The target is a putative acetyltransferase from Cyanobacteriota.

Target sequence: MTDTAAPVMFQRIDSSQHQATAAALAIYEEAFPLSEQIPRSLVEDRIDSGVYELWVGQRGQEVVFMAILYTLRDSDLVLLGYIATHPEARNQGIGSRFFRQVLTALQERDRYLLLEVELPNEADPMTQRRYGFYQRLGALFLQDVRYILPPLSGGEPTEMCLAIAPGYKTPTLAGDRVRQLLCQLFQEVYERPLSDPLLQTCWQDVPETVYLV

Starting minibinder: MGLDDDLQDLMFRMDDVLEDIYGEDANLGGVFAEFFFYLVGRDDLTNDDIVDESRSFLKKRKAAE

Predicted structure:
Amino acid sequence: MTDTAAPVMFQRIDSSQHQATAAALAIYEEAFPLSEQIPRSLVEDRIDSGVYELWVGQRGQEVVFMAILYTLRDSDLVLLGYIATHPEARNQGIGSRFFRQVLTALQERDRYLLLEVELPNEADPMTQRRYGFYQRLGALFLQDVRYILPPLSGGEPTEMCLAIAPGYKTPTLAGDRVRQLLCQLFQEVYERPLSDPLLQTCWQDVPETVYLV
Amino acid sequence: MGLDDDLQDLMFRMDDVLEDIYGEDANLGGVFAEFFFYLVGRDDLTNDDIVDESRSFLKKRKAAE
């Protein structure tokens, strides 16, 4: 027997003053640790300027889901920055359906999803499972690229992998392009200066050719 | 960036189904992605339903090999 609850409809919101935005940002603040949260006021400013694409999922008028996308400048990559389902709406495939929908929409525009995936480590098997699942969906990881998410609203830096979904049009990227990508993540997405020591740490060891695996 | 908890639950349960039927390190190539995305595109299914239909489909596919 299937659950026949009302469908969740996804809508892009372009104003921090929209009635759905407050509920979406409440889901955001509940779902992510402070170290990964861009401060709420900055998120609101970026929604208003159009830099961040805020998406909400609504069952009727009830907001049950949020996502934030960022299209990197002069690039075919779109960052999936944040994705979260309200705890009371779980087990309904909402996040998975949005993920599928965004991949379909990007394919129509010859674009690809950029993912920040927690670095797999043996001490936390869930990190390994997430990495493997993205690979099964066709995502390709940037081999031998160190990426460190800077602490945003506090906390510690987070080691990440970068991945491109649902695959990519070439088997490699030039190292210079990957260095530019790292600069864009720090500067365009997270408003960190190009002098940030964490960026230098990631940037300096990028291979001349980056394999997508 | 961590996964949405709802998406993560489904991902892990789908991994469990694959391991149960095909064993560790099963590689279905694009077939898994197509099947997964077909099911999640149906807005009438819960995660429980998706897992159940996945198990049924994969058992039939395995048996036909």
């Amino acid at each position: 027997m299937t659950d026949t609850a009302a469908p969740v409809m996804f809508q892009r919101i372009d104003s921090s003053q929209h009635q759905a935005t407050a509920a979406a940002l409440a889901i955001y603040e509940e779902a992510f640790p402070l170290s990964e949260q861009i401060p709420r006021s900055l998120v609101e400013d970026r929604i208003d300027s159009g830099v961040y694409e805020l998406w909400v999922g609504q069952r009727g008028q009830e907001v049950v889901f949020m996502a934030i996308l960022y299209t990197l400048r002069d690039s075919d990559l779109v960052l999936l920055g944040y994705i979260a389902t309200h705890p009371e709406a779980r087990n309904q495939g909402i996040g998975s359906r949005f993920f599928r929908q965004v991949l379909t929409a990007l394919q129509e525009r010859d674009r690809y999803l950029l993912l920040e995936v927690e670095l797999p480590n043996e001490a936390d098997p869930m990190t390994q499972r997430r990495y493997g699942f993205y690979q099964r969906l066709g995502a390709l990881f940037l081999q031998d690229v160190r990426y460190i998410l800077p602490p945003l609203s506090g906390g510690e830096p987070t080691e990440m992998c970068l991945a491109i979904a649902p695959g990519y049009k070439t088997p490699t990227l030039a190292g210079d392009r990957v260095r530019q990508l790292l600069c864009q993540l720090f500067q365009e997405v997270y408003e960190r200066p190009l002098s940030d020591p964490l960026l230098q740490t990631c940037w300096q060891d990028v291979p001349e050719t980056v394999y997508l695996v | 960036m961590g996964l949405d908890d709802d998406l993560q639950d489904l991902m892990f349960r789908m991994d469990d189904v694959l391991e149960d039927i095909y064993g560790e390190d099963a590689n279905l190539g694009g077939v898994f992605a197509e099947f997964f995305f077909y099911l999640v595109g149906r807005d009438d299914l819960t995660n429980d339903d998706i897992v159940d239909e996945s198990r049924s489909f994969l058992k039939k596919r395995k048996a036909a090999e």

Nothing here was measured in an experiment: all structures and binding effects are computational predictions.

## Design 1: p.Asp6Tyr and p.Leu18Pro

In the binder's first helix, Asp6 rests against target Thr85 and Arg90 and hydrogen-bonds to the backbone of Asn91 and Ile94, while Leu18 lies against target Arg136. Together, p.Asp6Tyr and p.Leu18Pro are predicted to strongly disfavor binding. No reliable bound arrangement emerges. Proline may disrupt the helix, and tyrosine may fit poorly in aspartate's polar niche. The starting design remains the running best.

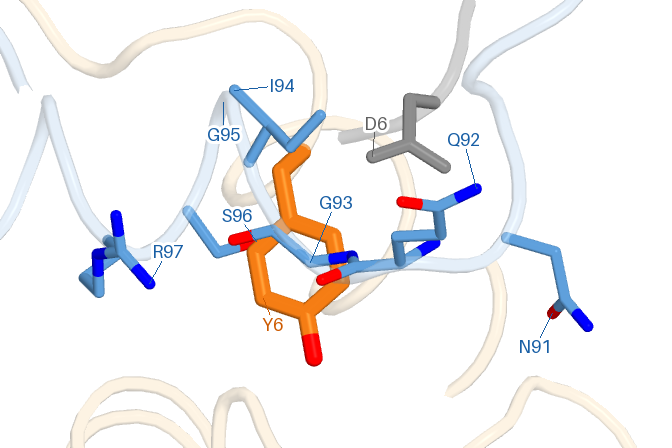
The p.Asp6Tyr site beside target Asn91 through Arg97, with the old side chain gray, the new one orange and target residues blue. In every panel, a dashed line is a polar contact in that particular model; the discussion ignores those that don't recur across predictions.

## Design 2: p.Asp5Met and p.Met11Ile

In the same helix, Asp5 forms a salt bridge with target Arg90, and Met11 touches target Phe133 and Tyr134. The mutations yield a binder expected to grip less firmly than the running best, so both are dropped. Its placement is uncertain, but the lost charge or isoleucine's stiffer, branched shape could be responsible.

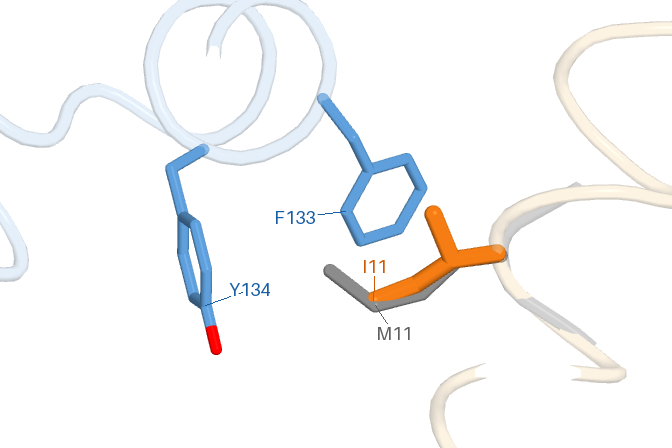
Binder p.Met11Ile with target Phe133 and Tyr134.

## Design 3: p.Gly2Arg and p.Phe12Met

Gly2, in the binder's opening loop, only grazes target Phe32 and Glu36. Phe12, in the first helix, sits against target Met126, Arg129 and Arg130. With both mutations, the binder is predicted to grip better and becomes the running best.

Arg2 lies against target Phe32 and Tyr82, forms a salt bridge with Glu116 and makes backbone hydrogen bonds with Gly81 and Ile83. Met12 keeps the old neighbors and adds target Phe133. A better anchored loop, a more adaptable side chain at position 12, or both could explain the gain.

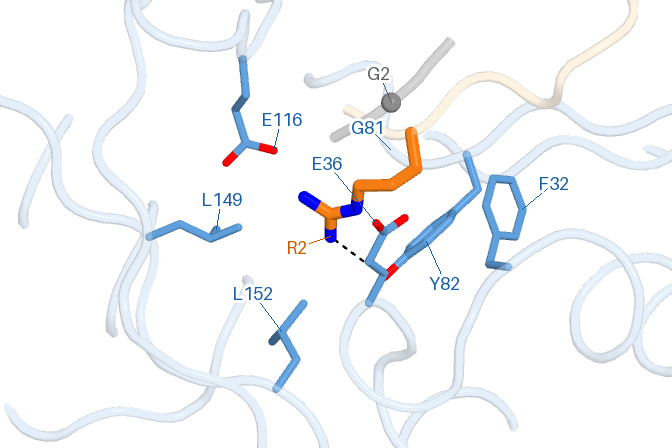
Binder p.Gly2Arg among target Phe32, Glu36, Gly81, Tyr82 and Glu116.

## Design 4: p.Arg2Gly and p.Leu45Ala

This pair removes the arginine that reaches target Phe32, Tyr82 and Glu116, and trims binder Leu45, a loop residue skimming target Gln92, Gly93 and Arg97. Predicted affinity is roughly maintained, and the running best is unchanged. Gly2 keeps the backbone hydrogen bonds to target Gly81 and Ile83, so these apparently do not need arginine. That hints at a role for Met12 in the earlier gain, although p.Leu45Ala clouds the comparison.

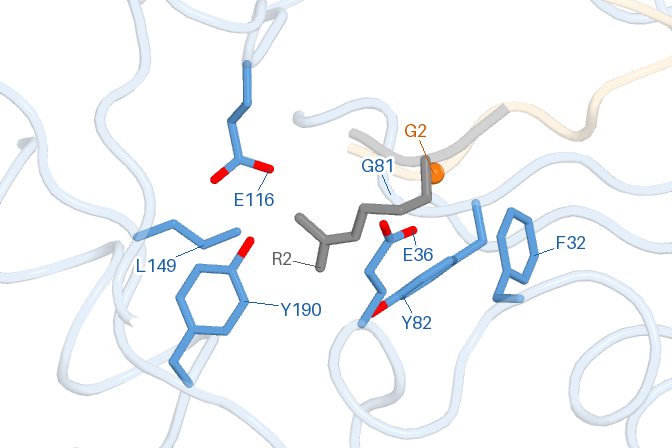
Binder p.Arg2Gly near target Phe32, Gly81, Tyr82 and Glu116.

## Design 5: p.Leu7Tyr and p.Ile50Phe

Leu7, in the binder's first helix, contacts target Ile83, Gly95 and Ser96, while Ile50, in the third, brushes target Gly93 and Ser96. The mutations have an essentially neutral influence on computed binding and are not kept. Tyr7 trades target Ile83 for Phe99, and Phe50 settles against target Ser96 and Arg100. Binder Met12 loses target Phe133, so gains and losses may cancel.

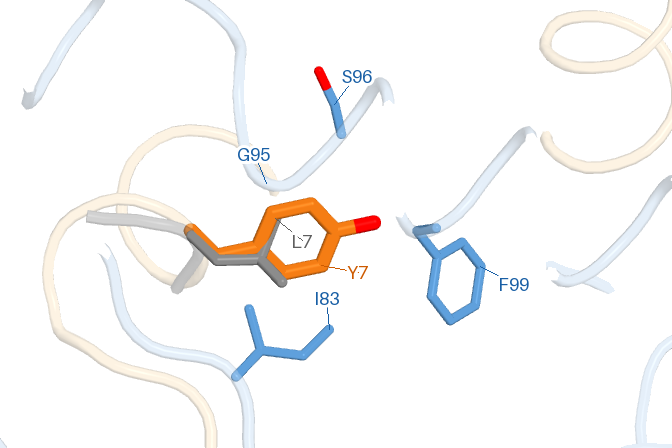
Binder p.Leu7Tyr with target Ile83, Gly95, Ser96 and Phe99.

## Design 6: p.Glu24Trp

Binder Glu24 sits in a loop, in marginal contact with target Arg136. The mutation yields a binder predicted to grip about as firmly as the running best, which stays in place. Trp24 finds no lasting partner, suggesting that a large hydrophobic ring adds little at this edge of the interface.

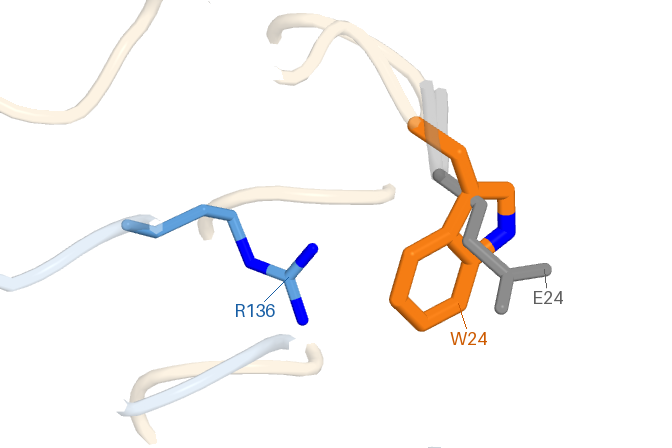
Binder p.Glu24Trp and target Arg136.

## Design 7: p.Met14Phe and p.Asp16Glu

Along the binder's first helix, Met14 touches target Phe133, and Asp16 forms a salt bridge with target Arg129. With these mutations, the modelled grip is worse, and neither is carried forward.

Phe14 has no stable target contact, and Glu16 only just reaches Arg129, although binder Glu19 picks up a salt bridge to it. Both mutations preserve general chemical character, so shape or length is the likely problem, at either position or both.

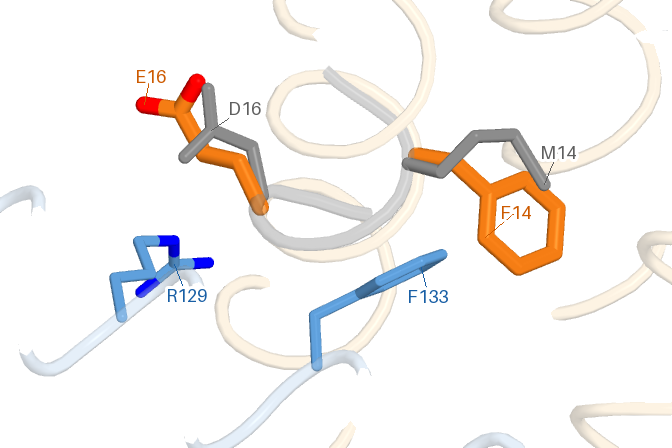
Binder p.Met14Phe and p.Asp16Glu with target Arg129 and Phe133.

## Design 8: p.Phe32Tyr

The binder's own Phe32, in its second helix, nestles against target Phe133, Arg136 and Leu137. Following p.Phe32Tyr, predicted affinity increases greatly, making this the running best.

Tyr32 keeps those neighbors and adds a backbone-to-backbone hydrogen bond with target Arg136. The new hydroxyl is not part of that bond, so tyrosine may help by subtly reseating this stretch of the binder. Elsewhere, binder Arg2 switches its salt bridge from target Glu116 to Glu36, but the same switch came without benefit in design 6.

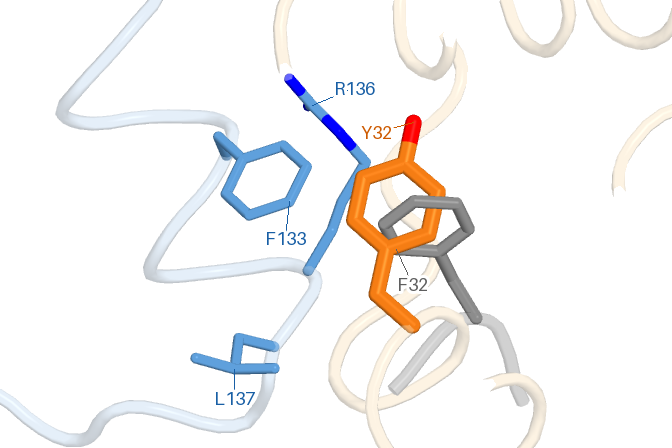
Binder p.Phe32Tyr with target Phe133, Arg136 and Leu137.

## Design 9: p.Tyr32Arg

Arginine now replaces the binder ring lying against target Phe133, Arg136 and Leu137. The mutation is predicted to strongly disfavor binding, so Tyr32 stays. The variant cannot be placed on the target with any certainty. A plausible reading is that this site suits an aromatic ring, whereas arginine gives up that surface and brings a positive charge close to target Arg136.

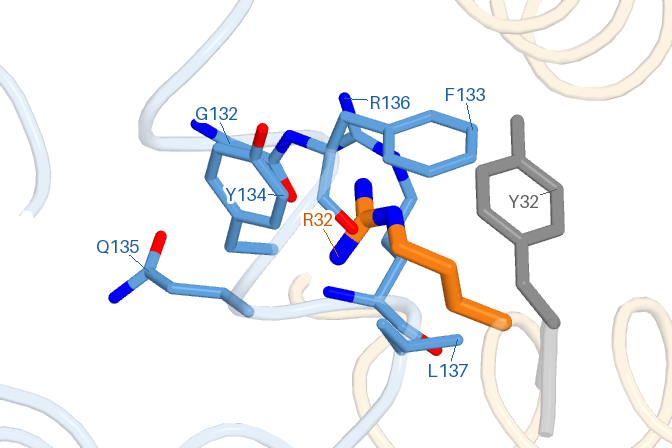
Binder p.Tyr32Arg alongside target Gly132 through Leu137.

## Design 10: p.Arg2Met

In the running best, binder Arg2 touches target Phe32 and Tyr82 and pairs with Glu36. The mutation yields a binder expected to grip far less firmly, and it is discarded.

Met2 retains these neighbors and the backbone hydrogen bonds but cannot form the salt bridge. Lost charge is an incomplete explanation, since glycine was tolerated in design 4. Perhaps a long, uncharged side chain beside target Glu36 costs more than having none, though the two designs also differ elsewhere.

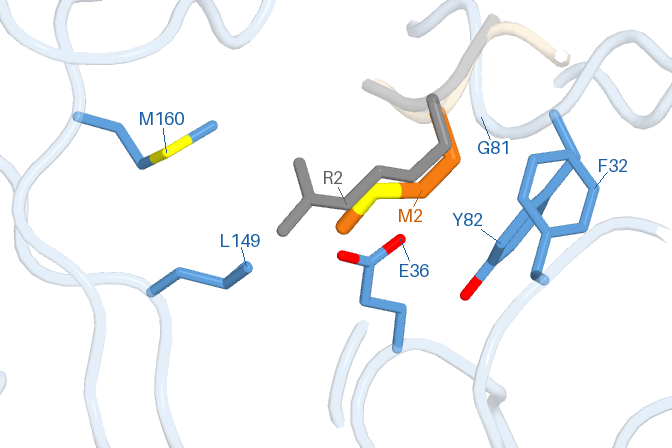
Binder p.Arg2Met among target Phe32, Glu36, Gly81 and Tyr82.

## Design 11: p.Gln8Asp

Gln8, in the binder's first helix, makes only glancing contact with target Arg130. With p.Gln8Asp, the predicted grip is about the same, and the running best stands. Asp8 gains a salt bridge with target Arg130 and touches Met126. Binder Met1, however, loses its hold on target Glu116, which may offset the new contacts.

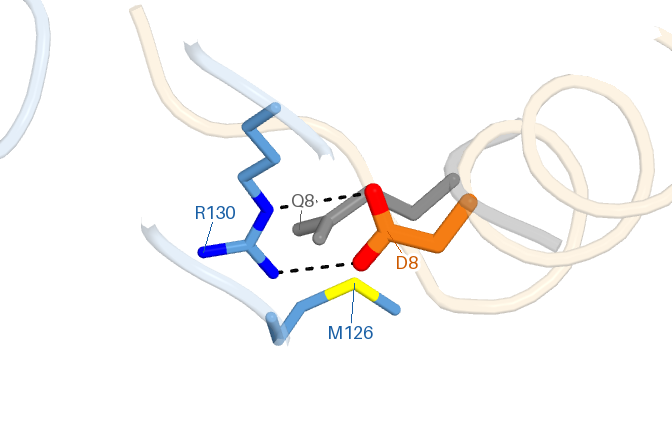
Binder p.Gln8Asp with target Met126 and Arg130.

## Design 12: p.Asp5Glu and p.Leu45His

Both binder positions are peripheral in the running best: Asp5 brushes target Arg90, and Leu45 skims target Gln92 and Gly93. Computed affinity decreases sharply following the mutations, and both are dropped. Glu5 has no persistent target contact, while His45 remains as loosely engaged as leucine was. These small contact changes do not explain so large a loss.

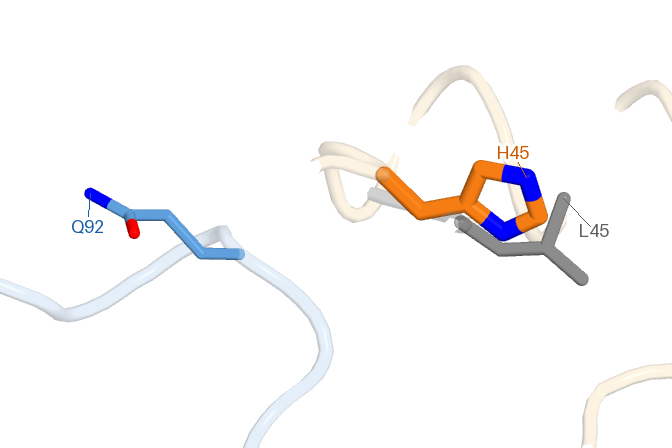
Binder p.Leu45His near target Gln92.

## Design 13: p.Asp16Glu and p.Ile50Ser

Binder Asp16 pairs with target Arg129, while Ile50 lies at the fringe of target Gly93, Ser96 and Arg100. Together the mutations weigh heavily against predicted binding and are not kept. There is no dependable bound structure to inspect. Serine might weaken the binder's third helix or its hydrophobic packing, but p.Asp16Glu also featured in design 7's loss, and neither mutation is tested alone.

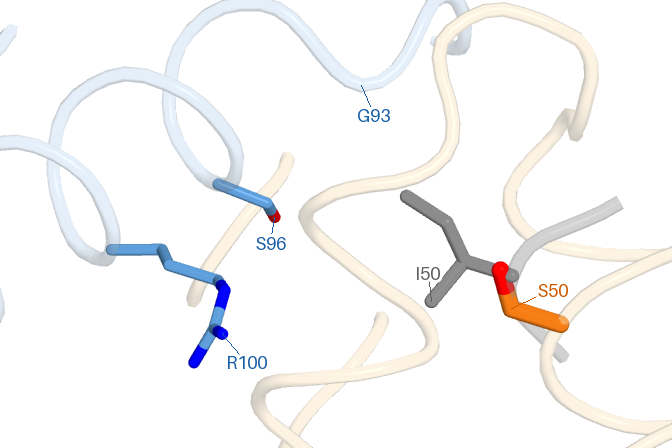
Binder p.Ile50Ser with target Gly93, Ser96 and Arg100.

## Design 14: p.Asp6Glu and p.Leu18Glu

Binder Asp6 forms a salt bridge with target Arg90 and a hydrogen bond to the Asn91 backbone, and binder Leu18 leans on target Arg136. The mutations yield a binder predicted to grip far less firmly than the running best, which is retained.

Glu6 still touches target Arg90 and hydrogen-bonds to Thr85, but loses aspartate's salt bridge and backbone bond. Glu18 swaps nonpolar contact for a salt bridge with target Arg136. Either trade could be costly.

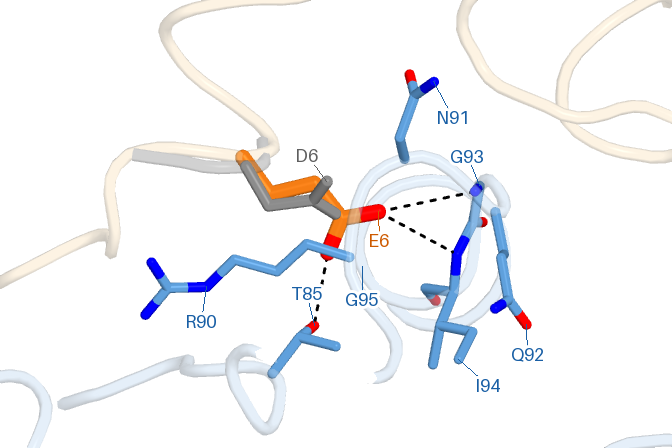
Binder p.Asp6Glu beside target Thr85 and Arg90 through Gly95.

## Design 15: p.Leu18Glu

Here only the binder leucine resting on target Arg136 changes. With p.Leu18Glu, the modelled grip is far worse, so leucine stays. Glu18 again forms a salt bridge with Arg136, while binder Leu3 and Leu7 lose contact with target Ile83. Nonpolar contact along the arginine side chain seems to be worth more here than pairing with its charge. This mutation could account for design 14's loss by itself, leaving the effect of p.Asp6Glu unresolved.

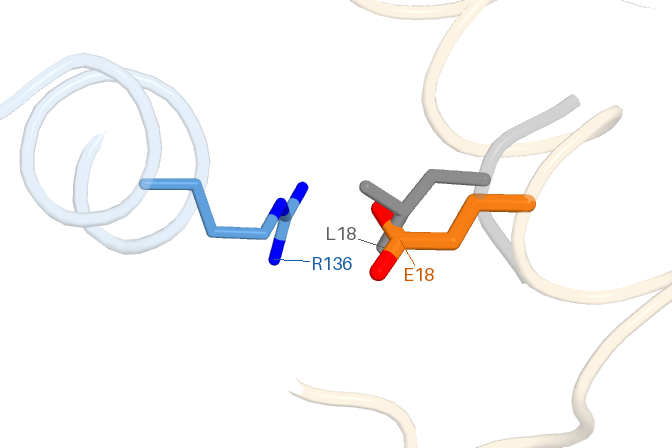
Binder p.Leu18Glu with target Arg136.

## What this target wants

The overall best is design 8, which carries p.Gly2Arg, p.Phe12Met and p.Phe32Tyr and is predicted to bind far better than the start.

Final sequence: MRLDDDLQDLMMRMDDVLEDIYGEDANLGGVYAEFFFYLVGRDDLTNDDIVDESRSFLKKRKAAE

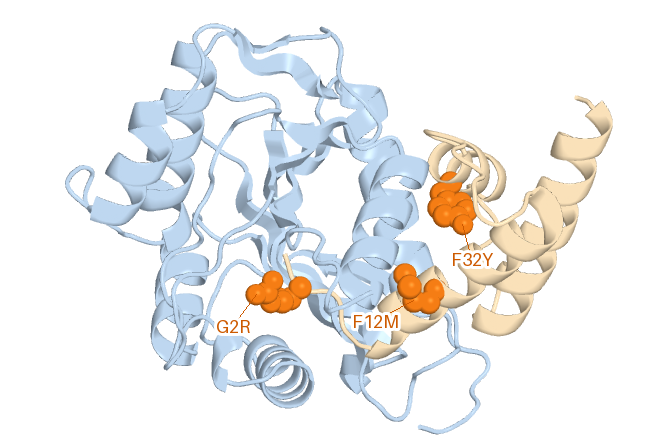
The final complex, with the target pale blue, the binder pale orange and side chains that differ from the start as orange spheres.

The predictions favor a binder that covers the target helix from Met126 to Leu137 with mostly nonpolar side chains. The clearest preferences are an aromatic ring at binder position 32, with tyrosine ahead of phenylalanine, and leucine over glutamate at 18. Binder methionines 11, 12 and 14 line the same helix, and Asp15 and Asp16 pair with target Arg136 and Arg129, though none of these is tested alone.

A second anchor is the binder's opening loop, whose backbone hydrogen-bonds to target Gly81 and Ile83. Arginine is favored over methionine at binder position 2, near target Glu36 and Glu116, and the nearby binder Asp6 engages target Arg90 and Asn91.

The predictions argue against charged replacements at binder positions 18 and 32 and, less certainly, against proline in the first helix or a longer acid at 16. Extra bulk at the rim brings no computed benefit, and a new salt bridge is no guarantee of one, especially when it replaces a nonpolar contact.